# A nanobody against a STAS/SEC14 domain-containing protein

The starting design is a 121-residue nanobody that sits with all three CDR loops against a helical surface of its target, a STAS/SEC14 domain-containing protein from Hymenobacteraceae.

Target: MWQTGREKPIPAVGRDETRMILFSNGLITLDYNPATDIMTVGLPDIRTFSAVEVERALQVVVETITSYDIKKLLIDSSQAVVEVDDATYRLIILGFSQALAKTRLQYVARVESARQQQEDRAARVTEEAKRKGALSITHRNFPNAAEALEWLQAQ

Starting nanobody: DVQLQESGGGSVQAGGSLTLSCTASGLTPFANIMGWYRQAPGKERELIATIDNVGDIDYKDSVQGRFIITRDNTGDNTKSTVTLQMNRLKPEDTAVYYCNTYNPLRNEDTWGQGTRVTVSS

In silico complex, binder last:
Amino acid sequence: MWQTGREKPIPAVGRDETRMILFSNGLITLDYNPATDIMTVGLPDIRTFSAVEVERALQVVVETITSYDIKKLLIDSSQAVVEVDDATYRLIILGFSQALAKTRLQYVARVESARQQQEDRAARVTEEAKRKGALSITHRNFPNAAEALEWLQAQ
Amino acid sequence: DVQLQESGGGSVQAGGSLTLSCTASGLTPFANIMGWYRQAPGKERELIATIDNVGDIDYKDSVQGRFIITRDNTGDNTKSTVTLQMNRLKPEDTAVYYCNTYNPLRNEDTWGQGTRVTVSS
């Protein structure tokens, strides 16, 4: 009996799946494509996570960039909800940016959230981070992941 | 667990200088603030200088221009050394000086054992 669910053999094109999951937990997943040297991290609604857990996740991002010598980072903040006071936010983000500046990272593309007040704060702290020594890292915001990825691929 | 070790206290005549040092270990890498407090006999402990993880500094008015706080983070970012250079010391600077770390994510302070500074006329 001929098997009706079987199609002609698909050519054994090696999967263009060079992407690797370098780390995953309930907060972040680090998805790396060595063909493009782009690592993607999505930030979720973090209201159910402690600030300590978020800080540790950002530390893992830095450690992974260092270990794999990654040059391009996509931070997808489109689903992020961050309800932490301004002073604490500043310390975390400046510390994270300072740690990234010690790596060989060259480009950061950030996908914006829909929350204007959150984006205004991110912009202010990002400008401070640039002034304090992330001069080697080119940072740019995008309305969606497709545009962020396209930009990183052109670099 | 944060551990602090202080050194550098002692006695000096007015107008002299001393350098205090504090080595911290077990820090989280980003959100921490280090500083120096002092407590003179019969007085409350008072903050005199802070320095955050990115090098932003704040001084109490009475030490501004005389004291210099600096911070050197190690390569793994879990260790830090904070130094307080105290210049043009006055008898009213006589106190026990305490190193402190503050973690705003946990709302936790850690204190050093204290080091005595005595400034004689």

Every structure and binding outcome here comes from computation, not experiment. Numbering runs sequentially along each chain, without an antibody scheme.

In CDR1, F30 lies against target E55, L58, Q59, G95 and F96, while T28 and the backbones of F30 and A31 hydrogen-bond to E55. In CDR2, D52 forms a salt bridge with target R90, and D56 with R90 and K132. In CDR3, L105 contacts target A51, V52, E55 and I92.

Each round mutates the template, the best nanobody so far, and is judged against it.

## Round 1: T28->H, F30->V

These CDR1 mutations are expected to hurt badly. Neither residue can be placed reliably on the target. Valine has much less hydrophobic surface than phenylalanine, and histidine may not reproduce threonine's hydrogen bond to target E55.

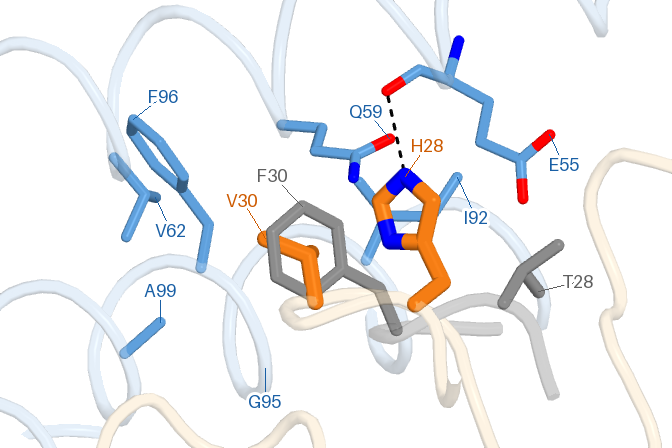
F30->V and T28->H near target E55, Q59 and F96, with old side chains gray, new ones orange and target residues blue. Throughout, dashed lines are the polar contacts of just the one model drawn; the description keeps to bonds found in a majority of the models.

## Round 2: F30->Y, A31->I, P104->E

Computed binding goes down sharply. Y30 still meets target L58, G95 and F96, and I31 reaches I92, but both positions lose their backbone hydrogen bonds to E55. In CDR3, E104 puts a charge against hydrophobic target L91. Either cost could outweigh a new bond from binder N103 to E55.

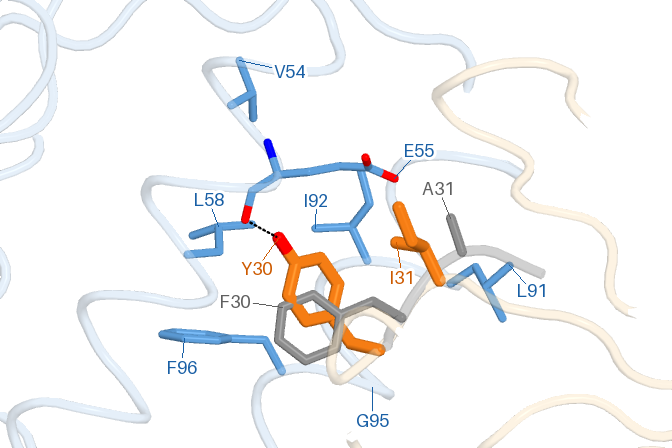
F30->Y and A31->I near target E55, L58 and I92.

## Round 3: A31->N, N53->G, L105->A

With one mutation in each CDR, computed binding drops steeply. No dependable pose emerges. Alanine cannot span the target surface from A51 to I92 as leucine does, which may contribute. N53 had only grazed the target.

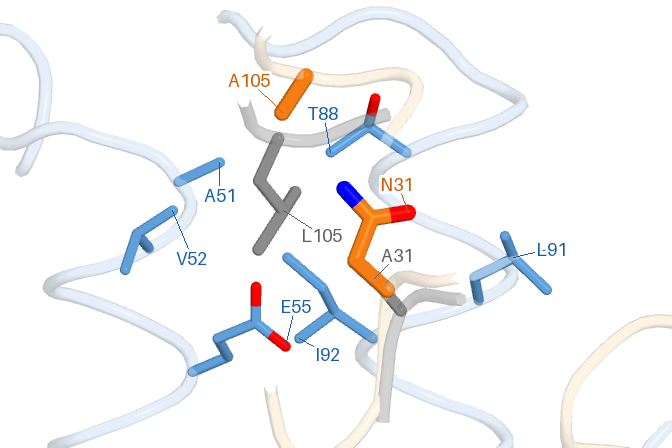
L105->A and A31->N near target A51, E55 and I92.

## Round 4: V54->D, R106->M

This pair is expected to hurt considerably. The binder's position becomes uncertain. In the template, CDR2's V54 rests on target L94, a poor partner for a carboxylate, and CDR3's R106 rests on target V52. Their effects cannot be separated.

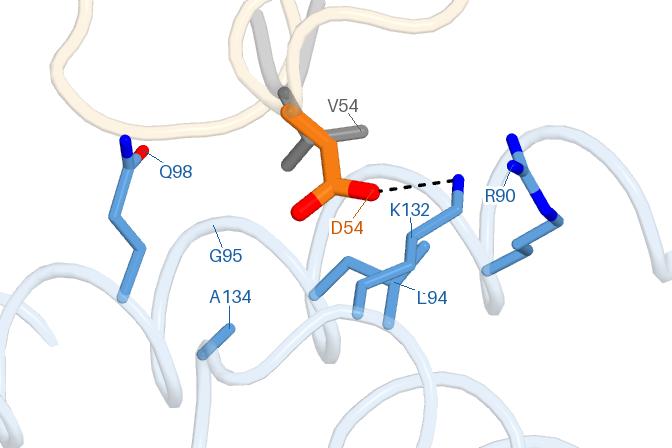
V54->D near target R90, L94 and K132.

## Round 5: D52->E, L105->R

Computed binding goes far down. E52 preserves the salt bridge to target R90, and R105 adds one to E55. However, position 105 loses target V52 and I92, and binder R106 also leaves V52. The new charge pair seems a poor trade for hydrophobic packing.

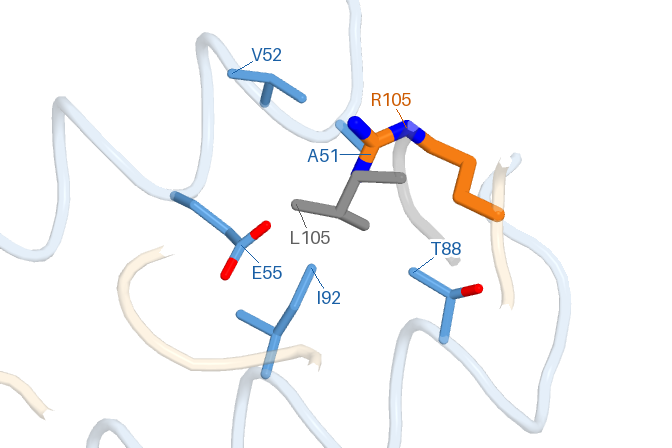
L105->R near target V52, E55 and I92.

## Round 6: F30->L, L105->Y

A large fall in computed binding follows. The model settles on no convincing arrangement. Leucine may underfill the target site around L58 and F96, while tyrosine may crowd the patch at A51 and V52.

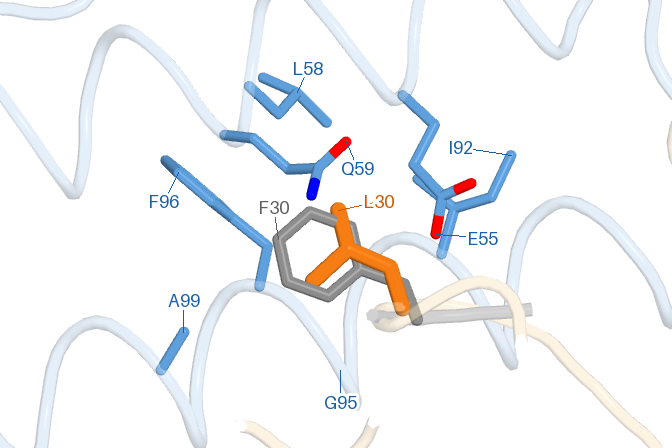
F30->L near target L58, G95 and F96.

## Round 7: F30->W, N53->L, L105->V

Computed binding goes down, though less severely. W30 keeps most of phenylalanine's neighbors but loses target F96 and the backbone bond to E55, and binder P29 leaves Q59. V105 gives up target V52. L53 gains a backbone bond to target Q98, apparently too little to compensate.

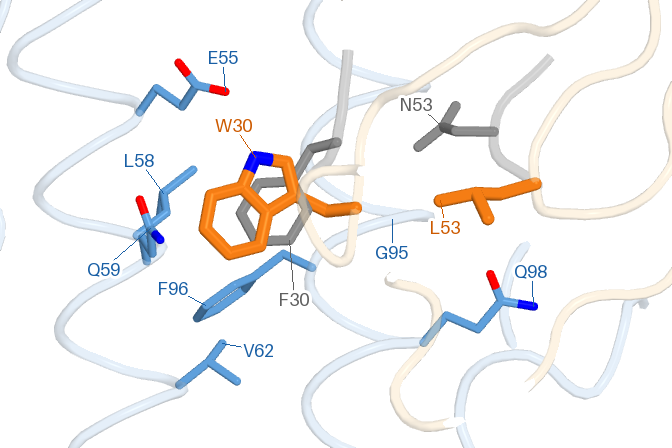
F30->W and N53->L near target E55, F96 and Q98.

## Round 8: T28->N, F30->G, R106->A

The combination is expected to hurt greatly. Its docking is unresolved. Glycine removes the whole ring that lay against target L58 and F96, and may loosen CDR1. Alanine shortens the side chain that reached target V52.

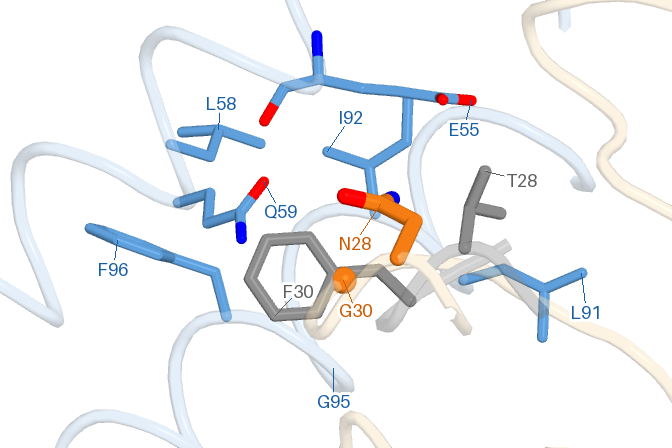
F30->G and T28->N near target E55, L58 and F96.

## Round 9: D52->Q, L105->D

Here computed binding goes down heavily. No pose is trustworthy, but chemistry suggests two costs. Neutral glutamine cannot form a salt bridge with target R90, and aspartate brings negative charge toward E55 and its hydrophobic neighbors.

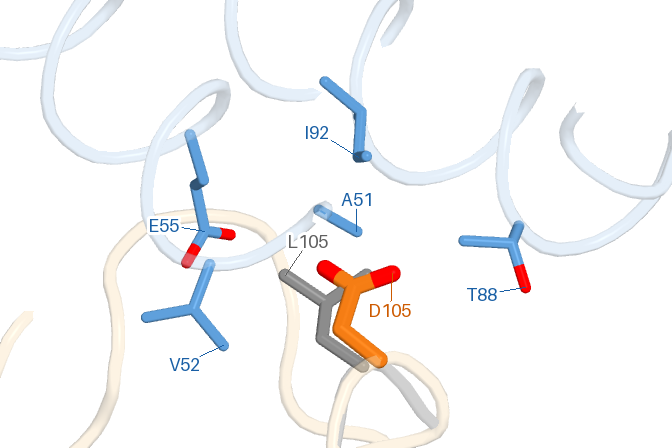
L105->D, overlaid on the template's pose, near target V52, E55 and I92.

## Round 10: F30->S, R106->K

These mutations are expected to hurt markedly. The complex is too uncertain to read contacts from. Lysine conserves the charge at 106, so the likelier cause is small, polar serine replacing the ring beside target L58 and F96.

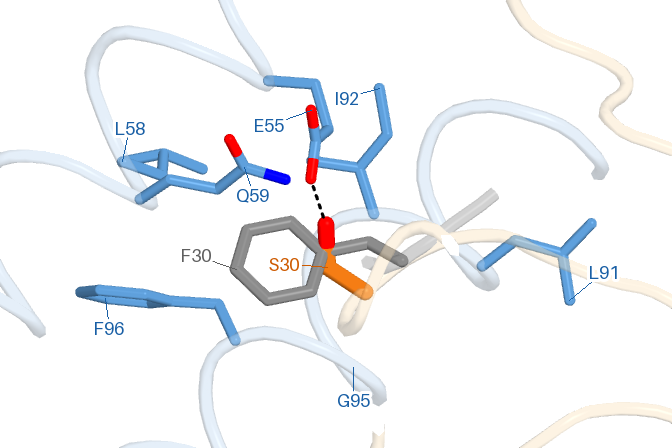
F30->S near target L58, G95 and F96.

## Round 11: F30->L, L105->H

Computed binding falls a long way. As in round 6, the placement is unreliable. Histidine is polar for the patch around target V52 and I92, but both rounds change 30 and 105 together, leaving leucine's share unknown.

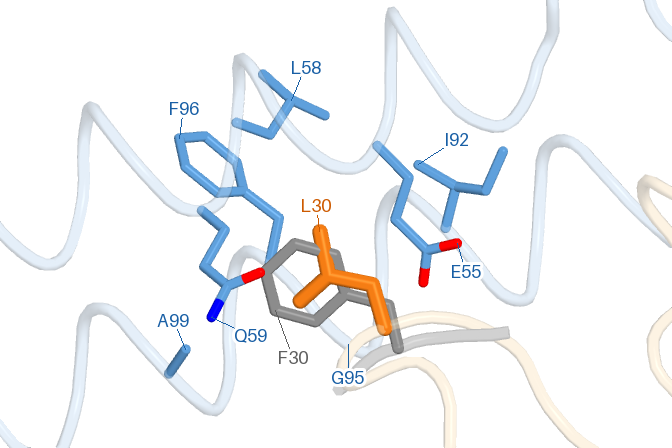
F30->L near target L58, I92 and F96.

## Round 12: T28->I, I33->P

Changing these CDR1 positions is expected to hurt substantially. No clear binding mode appears. Isoleucine lacks the hydroxyl that bonded to target E55. Proline replaces a residue touching target L91 and may distort the backbone.

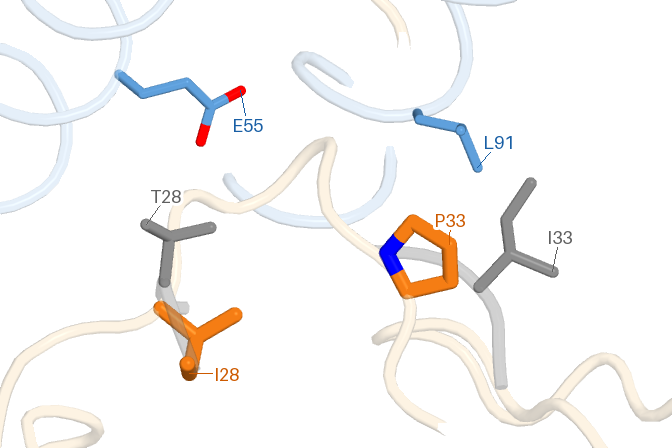
T28->I and I33->P near target E55 and L91.

## Round 13: P104->L, L105->V

With these CDR3 mutations, computed binding goes up, and the variant becomes the template. P104 only brushed target T88 and L91, whereas L104 settles against A87 and L91. The smaller V105 retains target A51 and V52, and binder F30 gains I92, although framework N77 loses its bond to K102. Better hydrophobic coverage at 104 is a plausible explanation, but neither mutation is tested alone.

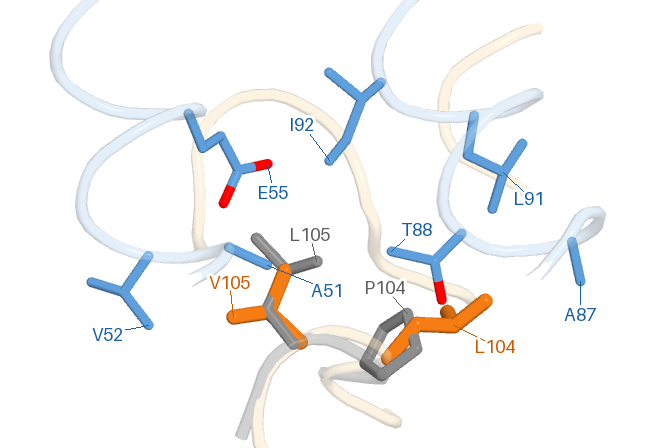
L105->V and P104->L near target V52, A87 and L91.

## Round 14: T28->G, F30->W, N53->L

These mutations are expected to help, and all three join the template. W30 keeps the backbone bond to target E55, extends its packing to Q59, V62 and A99, and hydrogen-bonds to the backbone of G95, as an indole NH can. T28 had only slight contact with E55 by now, and G28 has no steady contact. L53 merely skims the target. Framework G75 gains a backbone bond to target K102.

Round 7 also had W30, L53 and V105, with the opposite result. Only G28 and L104 distinguish this design, so one or both may let the larger ring seat properly.

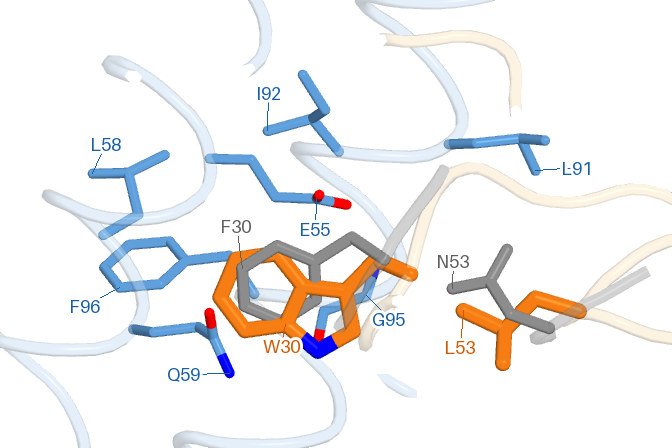
F30->W and N53->L near target E55, G95 and F96.

## Round 15: P29->G, L104->D, V105->I

Computed binding goes down sharply, so the template stands. G29 largely loses proline's packing on target E55 and Q59, and W30 loses its bond to G95. D104 hydrogen-bonds to target T88 but leaves A87 and approaches the like-charged D85. I105 keeps valine's contacts and adds T88, so the other two mutations look more costly.

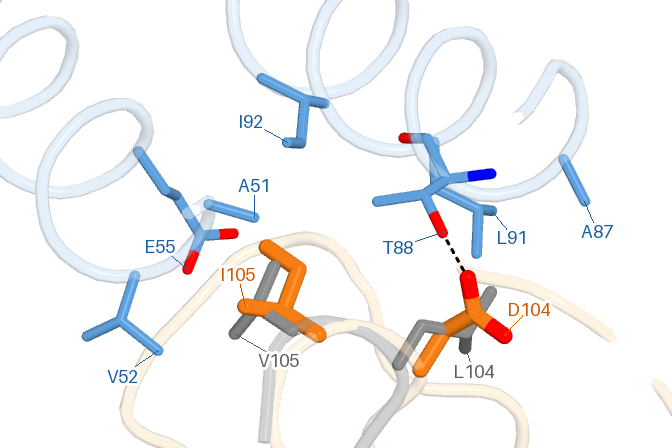
V105->I and L104->D near target A87, T88 and L91.

## The resulting design

The best design comes from round 14 and carries T28->G, F30->W, N53->L, P104->L and L105->V. Its predicted binding is far better than the start's, and its interface is modelled with confidence.

Sequence: DVQLQESGGGSVQAGGSLTLSCTASGLGPWANIMGWYRQAPGKERELIATIDLVGDIDYKDSVQGRFIITRDNTGDNTKSTVTLQMNRLKPEDTAVYYCNTYNLVRNEDTWGQGTRVTVSS

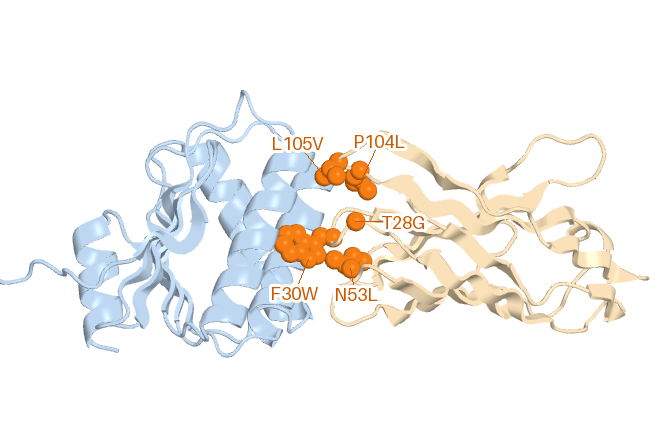
The whole complex, with the target pale blue, the binder pale orange and side chains that differ from the start as orange spheres.

## What this target wants

The predictions favor a large aromatic at binder position 30, against target L58, I92, G95 and F96. Tryptophan is favored in the company of G28 and L104. The backbones of 30 and 31 should keep their bonds to target E55, with P29 packed alongside.

In CDR3, they favor aliphatic side chains: leucine at 104 against target A87 and L91, and valine at 105 against A51, V52 and I92. In CDR2, the best design retains acidic D52 and D56 facing target R90, with D56 also reaching K132, and hydrophobic V54 on L94.

They disfavor small or non-aromatic residues at 30, charges at 54, 104 or 105, and new polar bonds bought at the expense of packing. Every round changes several residues, so these preferences are inferences from combinations.